Researcher: The target is a deazaflavin-dependent nitroreductase from Actinomycetota.

Target sequence: MTTLFEDEHVRRYEETDGEVGEGWENAPTTLILTTTGRRTGAARKRALVYQDYDGAYVVVASRGGADRHPDWYFNLLADPDALVQVMADKFPVRARTADGAERAALWAKMTAAWPDYEEYQSRTQRQIPVVVLERV

Starting binder sequence: QPIPSPEEFAEKYNPKSFDELKAIVDKIAEGHPELTPEDTMHLILDYYAYLMEEKRKKKRRRQ

Modelled complex:
């Protein structure tokens, strides 16, 4: 169920060089993140809501408030080097997890873009990671 | 009542804004307790991507 929905967005994004992001006012912006599967070594693609941050990109490992981190976050913990596509532009990044005051500020930025993140946080005792993808 | 395909969703509801699209999907999700919040977020994004792809096809035909 969930894989079908996620794979369809990735397909449409790649087929249009990200032009599906030229959309309605107040709509979220998305990128495609490619991580290295920590168990298989295979490339894994995910469409994620993002925000710009000083030349980097911020994403949230919310998994809708489930009690376990998403697989892509575990993949980044094992190998922080990843690939990002924003629109037609594809480039390498290095991931880091924001902490302290930086995390607090970025959480506010991300919840302004997708207010449901607050609901997701209320569903779990884990602190949902805020991930900064720095272009290398 | 089954979850509509992107084509059925567009035809039946014809949302004109993201806020309208999200509100419709959130209401659909209320009738489907099997959907997790992650499922609902992905459904919102998939319907949106479909509608923007359709808008792109119409724009391309006019060029």

Modeller: All structures and effects here are computed, not measured by experiment.

Researcher: Judge the D39->K/L45->A variant: does predicted binding drop?

Modeller: Yes, it drops. Both sites lie in the binder's helix 3. D39 only grazes the target, and lysine finds no stable partner. A45 keeps the backbone hydrogen bond to target H9, but binder I44 loses target W114 and binder D46 loses its salt bridge to target R12. The smaller side chain may let the helix shift, though either substitution could be responsible.

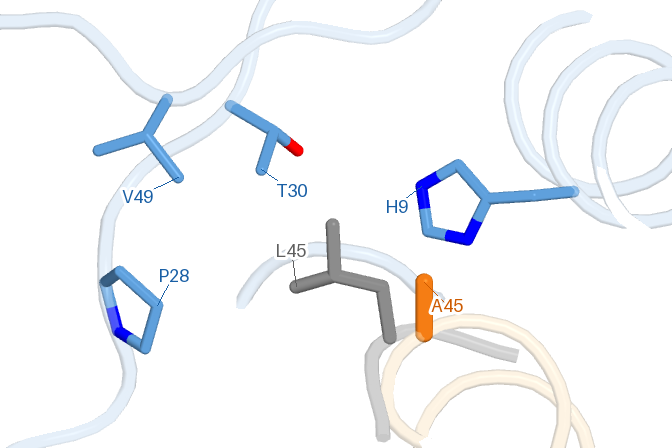
L45->A near target H9, P28, T30 and V49, with the old side chain gray, the new one orange and target residues blue. These views use one predicted model apiece and draw its polar contacts as dashes; the text goes by what most predictions agree on, which may be fewer bonds.

Researcher: Would D19->S/D39->K/L43->F/E53->T strengthen the predicted grip?

Modeller: No, it weakens it greatly, and the binder cannot be placed reliably. In the starting design, binder L43 rests against target F5 and binder E53 pairs with target R12, while binder D19 and D39 are peripheral. Threonine cannot form that salt bridge and suits helices poorly, but no single substitution can be blamed.

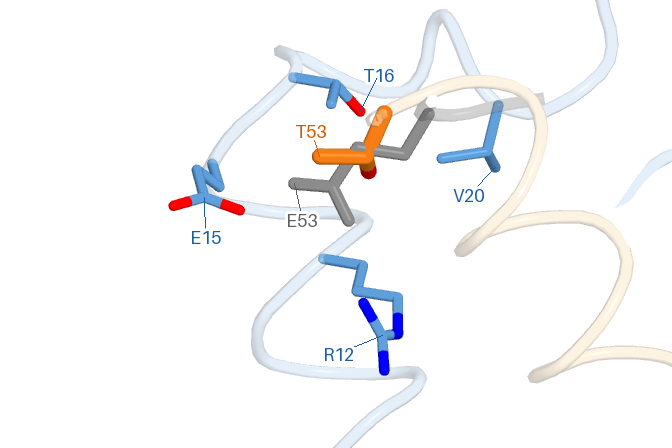
E53->T beside target R12, E15, T16 and V20.

Researcher: Is L35->F/M41->R something I'd regret ordering, binding-wise?

Modeller: Probably; predicted binding gets worse. F35, in a binder loop, gains contact with target M1. But M41, in helix 3, nestles among target V49, W114, Y117 and Y120, and arginine keeps only W114. A charged side chain probably suits this hydrophobic pocket poorly.

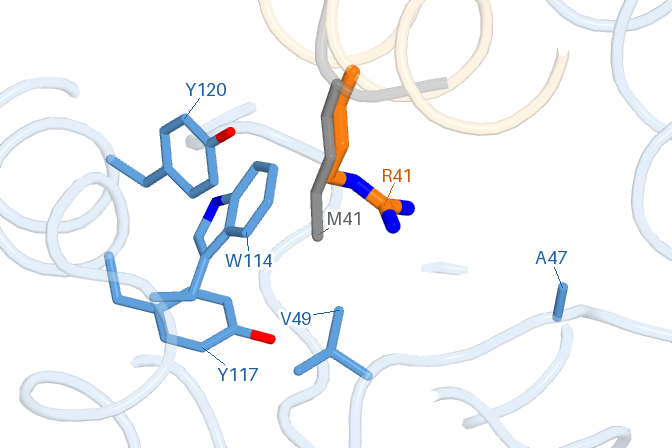
M41->R with target V49, W114, Y117 and Y120.

Researcher: Is the S17->V/M41->L variant predicted to bind more strongly?

Modeller: No, it appears far weaker, with no dependable placement. Binder S17 is a loop residue that only brushes target W24, whereas binder M41 occupies the aromatic pocket. This pair alone cannot tell us which change matters.

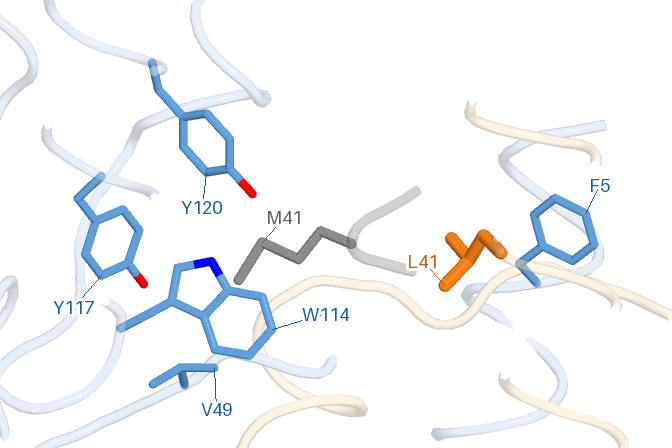
M41->L overlaid on the earlier pose, near target V49, W114, Y117 and Y120.

Researcher: So if I introduce F18->Y, does predicted binding go down?

Modeller: Yes, sharply, and the docking becomes uncertain. F18, at the start of the binder's helix 2, sits against target W24, N26, A27, P28 and W114. Tyrosine adds only a hydroxyl, so I infer that the site has little tolerance for extra size or polarity.

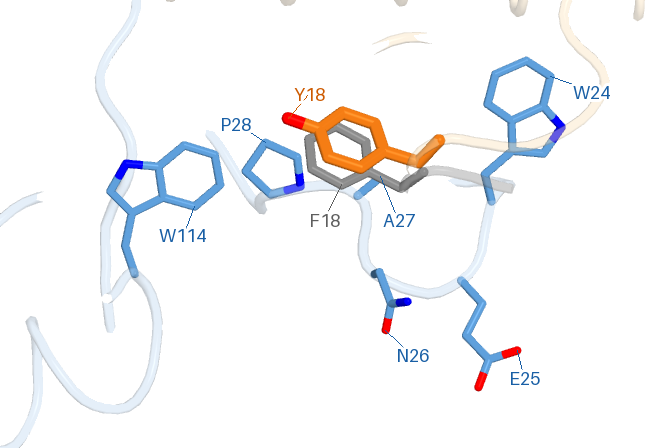
F18->Y among target W24, N26, A27, P28 and W114.

Researcher: Judge M41->L/H42->K/A49->R/R56->K: does modelled binding drop?

Modeller: Yes, it drops, despite some attractive contacts along helix 3. Binder K42 forms a salt bridge with target E6, and binder R49 reaches target Y13, G18 and the backbone of E19. Against that, L41 keeps only W114 from the target pocket, and K56 loses arginine's salt bridge to target E19. The losses may outweigh the gains.

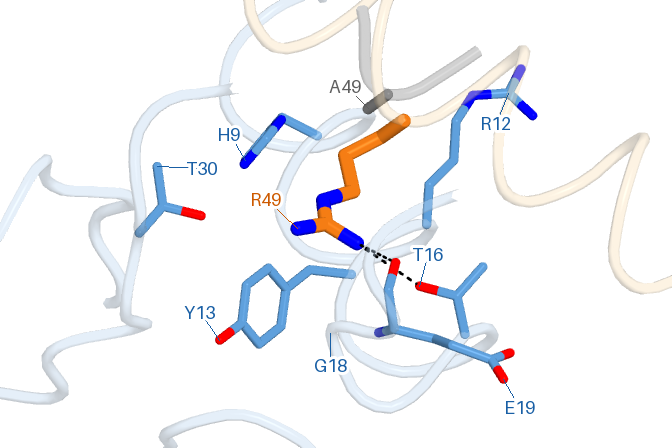
A49->R with target H9, R12, Y13, G18 and E19.

Researcher: Would F18->D/P37->E tighten the modelled grip?

Modeller: No, it becomes much weaker, and no trustworthy complex emerges. Binder F18 supplies a ring to the target's W24 and W114 patch, and binder P37 meets target G64, Y120 and R123. Both become acids, which plausibly sacrifices nonpolar contact, though their effects are not separated.

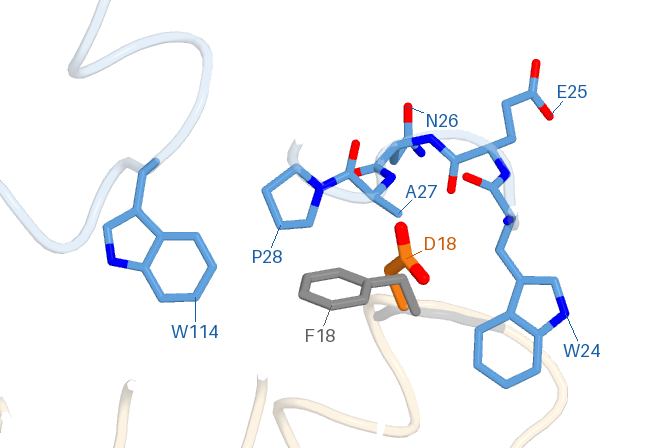
F18->D overlaid on the earlier pose, near target W24, P28 and W114.

Researcher: Would I regret ordering S17->M?

Modeller: Probably; predicted binding is far worse, and the binder's position is unresolved. Serine's faint contact with target W24 doesn't explain that. It sits just before the binder's helix 2, where its hydroxyl may cap the helix and help position F18. Methionine could not do the same.

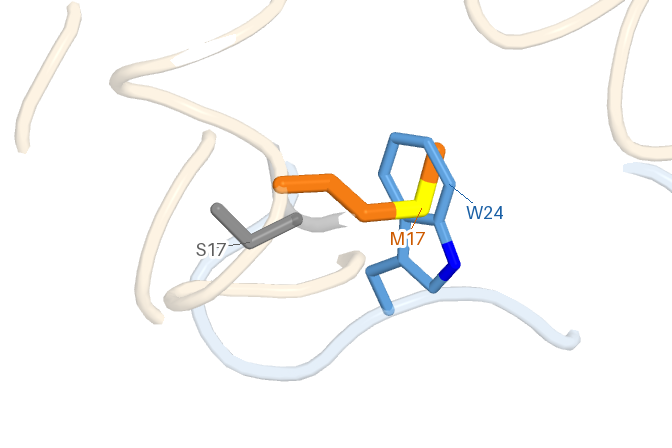
S17->M overlaid on the earlier pose, beside target W24.

Researcher: Is P37->H predicted to bind more strongly?

Modeller: No, it appears weaker. Histidine keeps proline's contacts with target G64, Y120 and R123, but binder M41, a turn away, loses target V49, Y117 and Y120. A larger residue at the start of helix 3 may lift methionine out of its pocket.

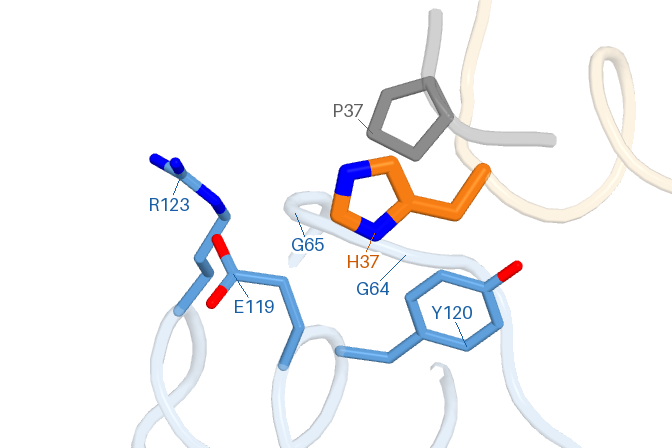
P37->H beside target G64, Y120 and R123.

Researcher: If I introduce S17->V alone, does computed binding go down?

Modeller: Yes, steeply, again without a credible pose. This substitution is therefore enough to account for the collapse of S17->V/M41->L. Like methionine, valine lacks a capping hydroxyl, which fits a structural role for the binder's serine.

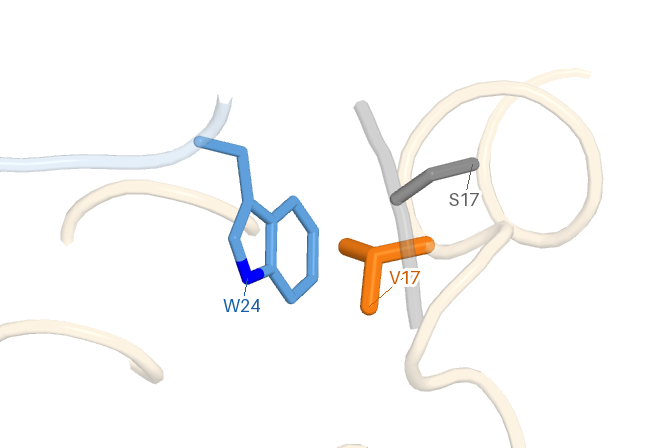
S17->V overlaid on the earlier pose, beside target W24.

Researcher: Judge L35->I/M52->Y: does predicted binding drop?

Modeller: Yes, it drops. Binder position 35 gives up a marginal contact with target M1. In helix 3, M52 lies along target V20, G23 and W24; tyrosine trades G23 and W24 for E19 and E22, hydrogen bonding to the E22 backbone. Binder P15 and L51 also lose target W24, so looser packing around that tryptophan may be the cost.

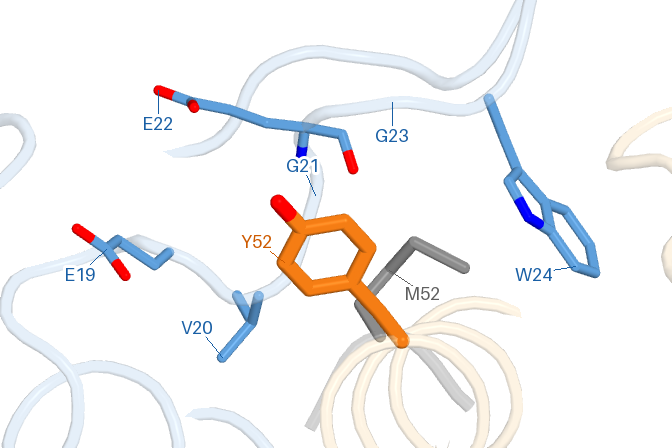
M52->Y along the target loop from E19 to W24.

Researcher: Would I44->A strengthen the predicted grip?

Modeller: No, it stays roughly where it was. Alanine loses this helix 3 position's contact with target W114, and binder F18 loses target W24, yet neither loss appears costly here. The starting design remains the running best.

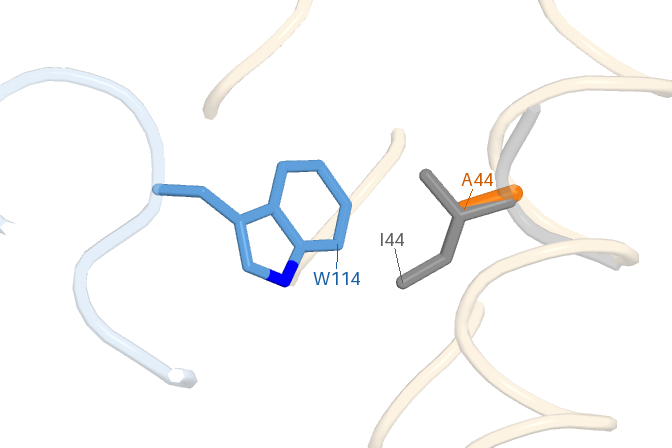
I44->A beside target W114.

Researcher: Is D46->Y an order I'd regret?

Modeller: No, it improves predicted binding and becomes the running best. Binder D46, in helix 3, forms a salt bridge with target R12. Tyrosine instead lies against F5 and E8 in that target helix, and binder L45 gains target T30 while losing its hydrogen bond to H9. Covering this surface with a ring seems to be worth more than an exposed ion pair.

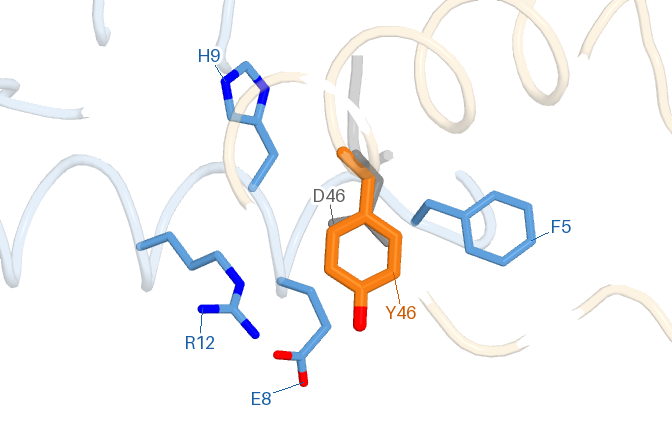
D46->Y with target F5, E8, H9 and R12.

Researcher: With Y46 in place, is K16->H/S17->L/K22->F/L51->W predicted to bind more strongly?

Modeller: No, it appears far weaker, and the complex is poorly defined. The variant removes binder K22's salt bridge to target D116, enlarges binder L51 beside target W24, and alters the binder's loop at 16 and 17. Losing S17 is a reasonable suspect given the earlier rounds, but it is not isolated here.

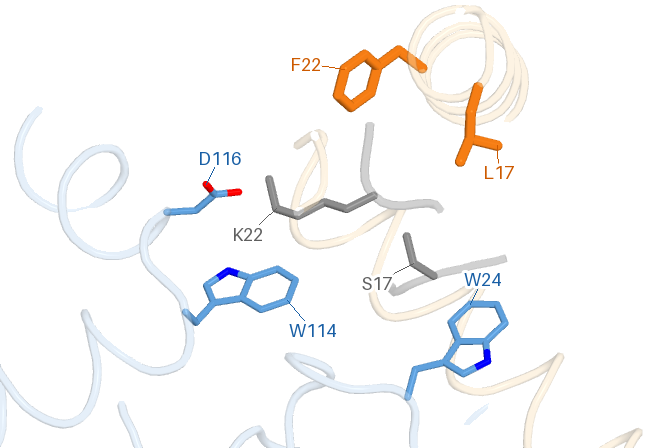
K22->F and S17->L overlaid on the earlier pose, with target W24, W114 and D116.

Researcher: So if I introduce P6->A/E38->D/D39->E/K55->I, does modelled binding go down?

Modeller: No, it goes up, and all four carry forward into the running best. Binder I55, in helix 3, makes firm contact with target W24, which lysine only skims. Binder position 6 stays off the interface and E39 is marginal. Binder D38 actually loses a salt bridge to target R46 and sits near the like-charged target E6. The added hydrophobic contact is a plausible explanation, but the credit belongs to the set.

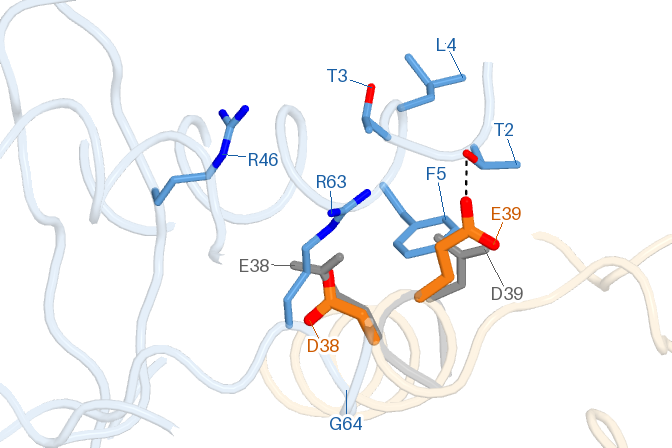
E38->D and D39->E near target T3, F5, R46 and R63.

Researcher: Judge Y48->F/Y50->F/E53->K/I55->G: does predicted binding drop?

Modeller: Yes, it drops. All four lie in helix 3. F48 still touches target W24 and A27 but lacks tyrosine's hydrogen bonds to the G23 and W24 backbone, while F50 keeps target R12. K53 forfeits the salt bridge to R12, and G55 abandons W24 and may destabilize the helix. Any of these losses could contribute.

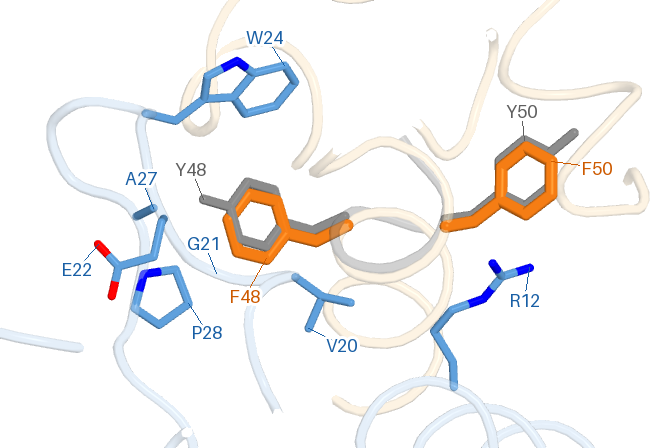
Y48->F and Y50->F with target R12, G21, W24 and A27.

Researcher: Would M41->A/L45->F/A49->D/I55->E strengthen the computed grip?

Modeller: No, it weakens it greatly. Binder F45 adds target W114 to leucine's contacts with P28, T30 and V49, and binder D49 hydrogen bonds to target H9. But A41 nearly vacates the aromatic pocket, and E55 no longer holds target W24. The new contacts probably cannot replace that hydrophobic packing.

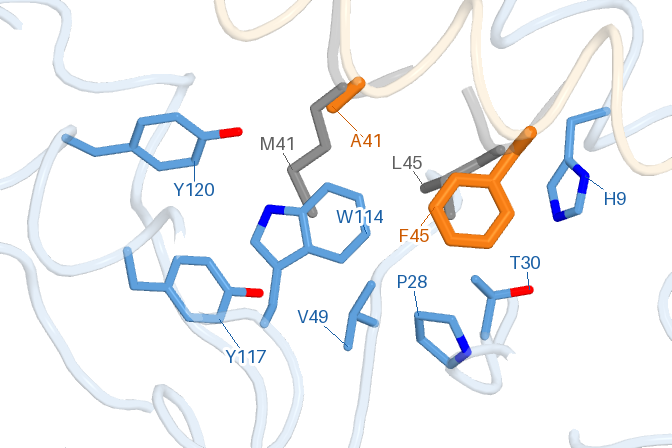
L45->F and M41->A with target T30, V49, W114, Y117 and Y120.

Researcher: Would I regret ordering F18->Y on the current running best?

Modeller: Probably; predicted binding is far worse. This time a pose is available: tyrosine keeps target W24, N26, A27 and P28, but both it and binder K22 lose target W114. The hydroxyl may push helix 2 away from that tryptophan. The substitution fares badly in both backgrounds.

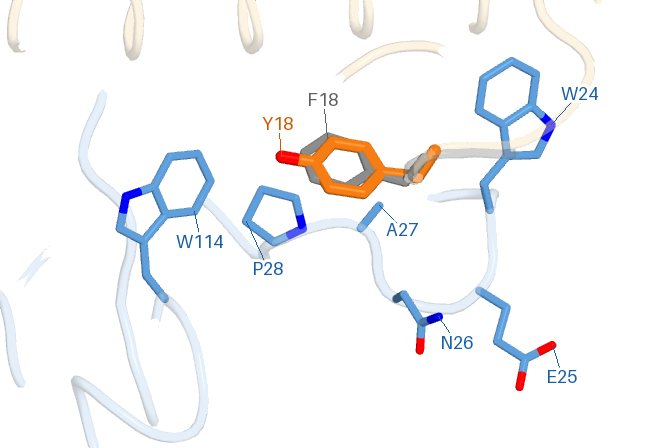
F18->Y with target W24, N26, A27, P28 and W114.

Researcher: Is E39->M/A49->R predicted to bind more strongly?

Modeller: Yes, it appears stronger and becomes the running best. Binder M39 picks up target T3. Where A49 touches only target V20, arginine extends along H9, R12, Y13 and G18, hydrogen bonding to H9, T30 and the backbone of G18 and E19. Its long side chain and polar tip seem well matched to this groove, although M39 may contribute. A49->R also appears in an earlier, weaker variant, so its companions there may have masked a benefit.

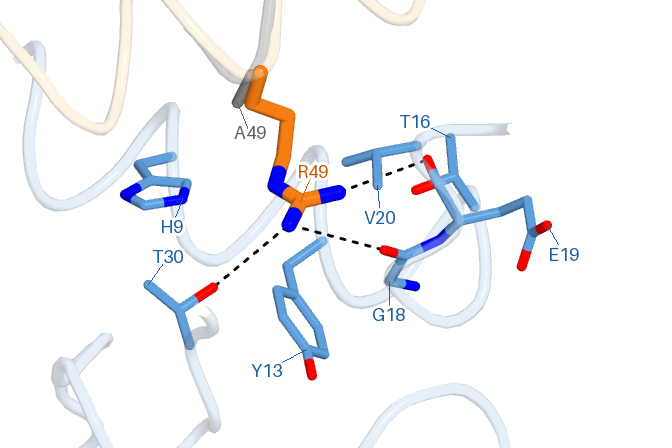
A49->R with target H9, Y13, G18, E19 and T30.

Researcher: Which design is best overall?

Modeller: That one, carrying P6->A/E38->D/D39->M/D46->Y/A49->R/K55->I relative to the start. It is predicted to bind far better than the starting design, with a confidently modelled interface.

Final sequence: QPIPSAEEFAEKYNPKSFDELKAIVDKIAEGHPELTPDMTMHLILYYYRYLMEEIRKKKRRRQ

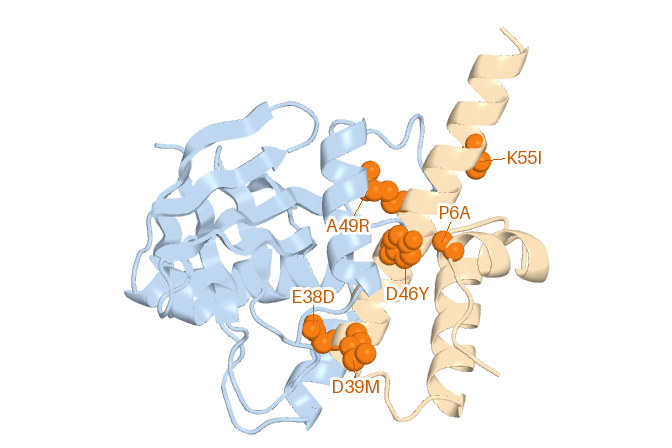
The final complex, with the target pale blue, the binder pale orange and side chains that differ from the start as orange spheres.

Researcher: What does this target want from a binder?

Modeller: The predictions favor hydrophobic cover around its two tryptophans. Binder F18 spans target W24 and W114, and binder M41 fills the pocket of V49, W114, Y117 and Y120, with compact P37 nearby. Binder Y48, L51, M52 and I55 surround target W24, with Y48 also bonding to its backbone.

Along the target's first helix, they favor an aromatic ring at binder position 46 and, less certainly, a long hydrogen-bond donor such as arginine at 49. The best design also keeps salt bridges from binder K22 to target D116 and from binder E53 to target R12.

They argue against adding polarity at binder position 18, enlarging P37, or replacing M41, though that last change always comes with others. They also favor keeping S17 despite its minimal contact, whereas I44 tolerates trimming. A new contact is worth weighing against the packing it may disturb elsewhere.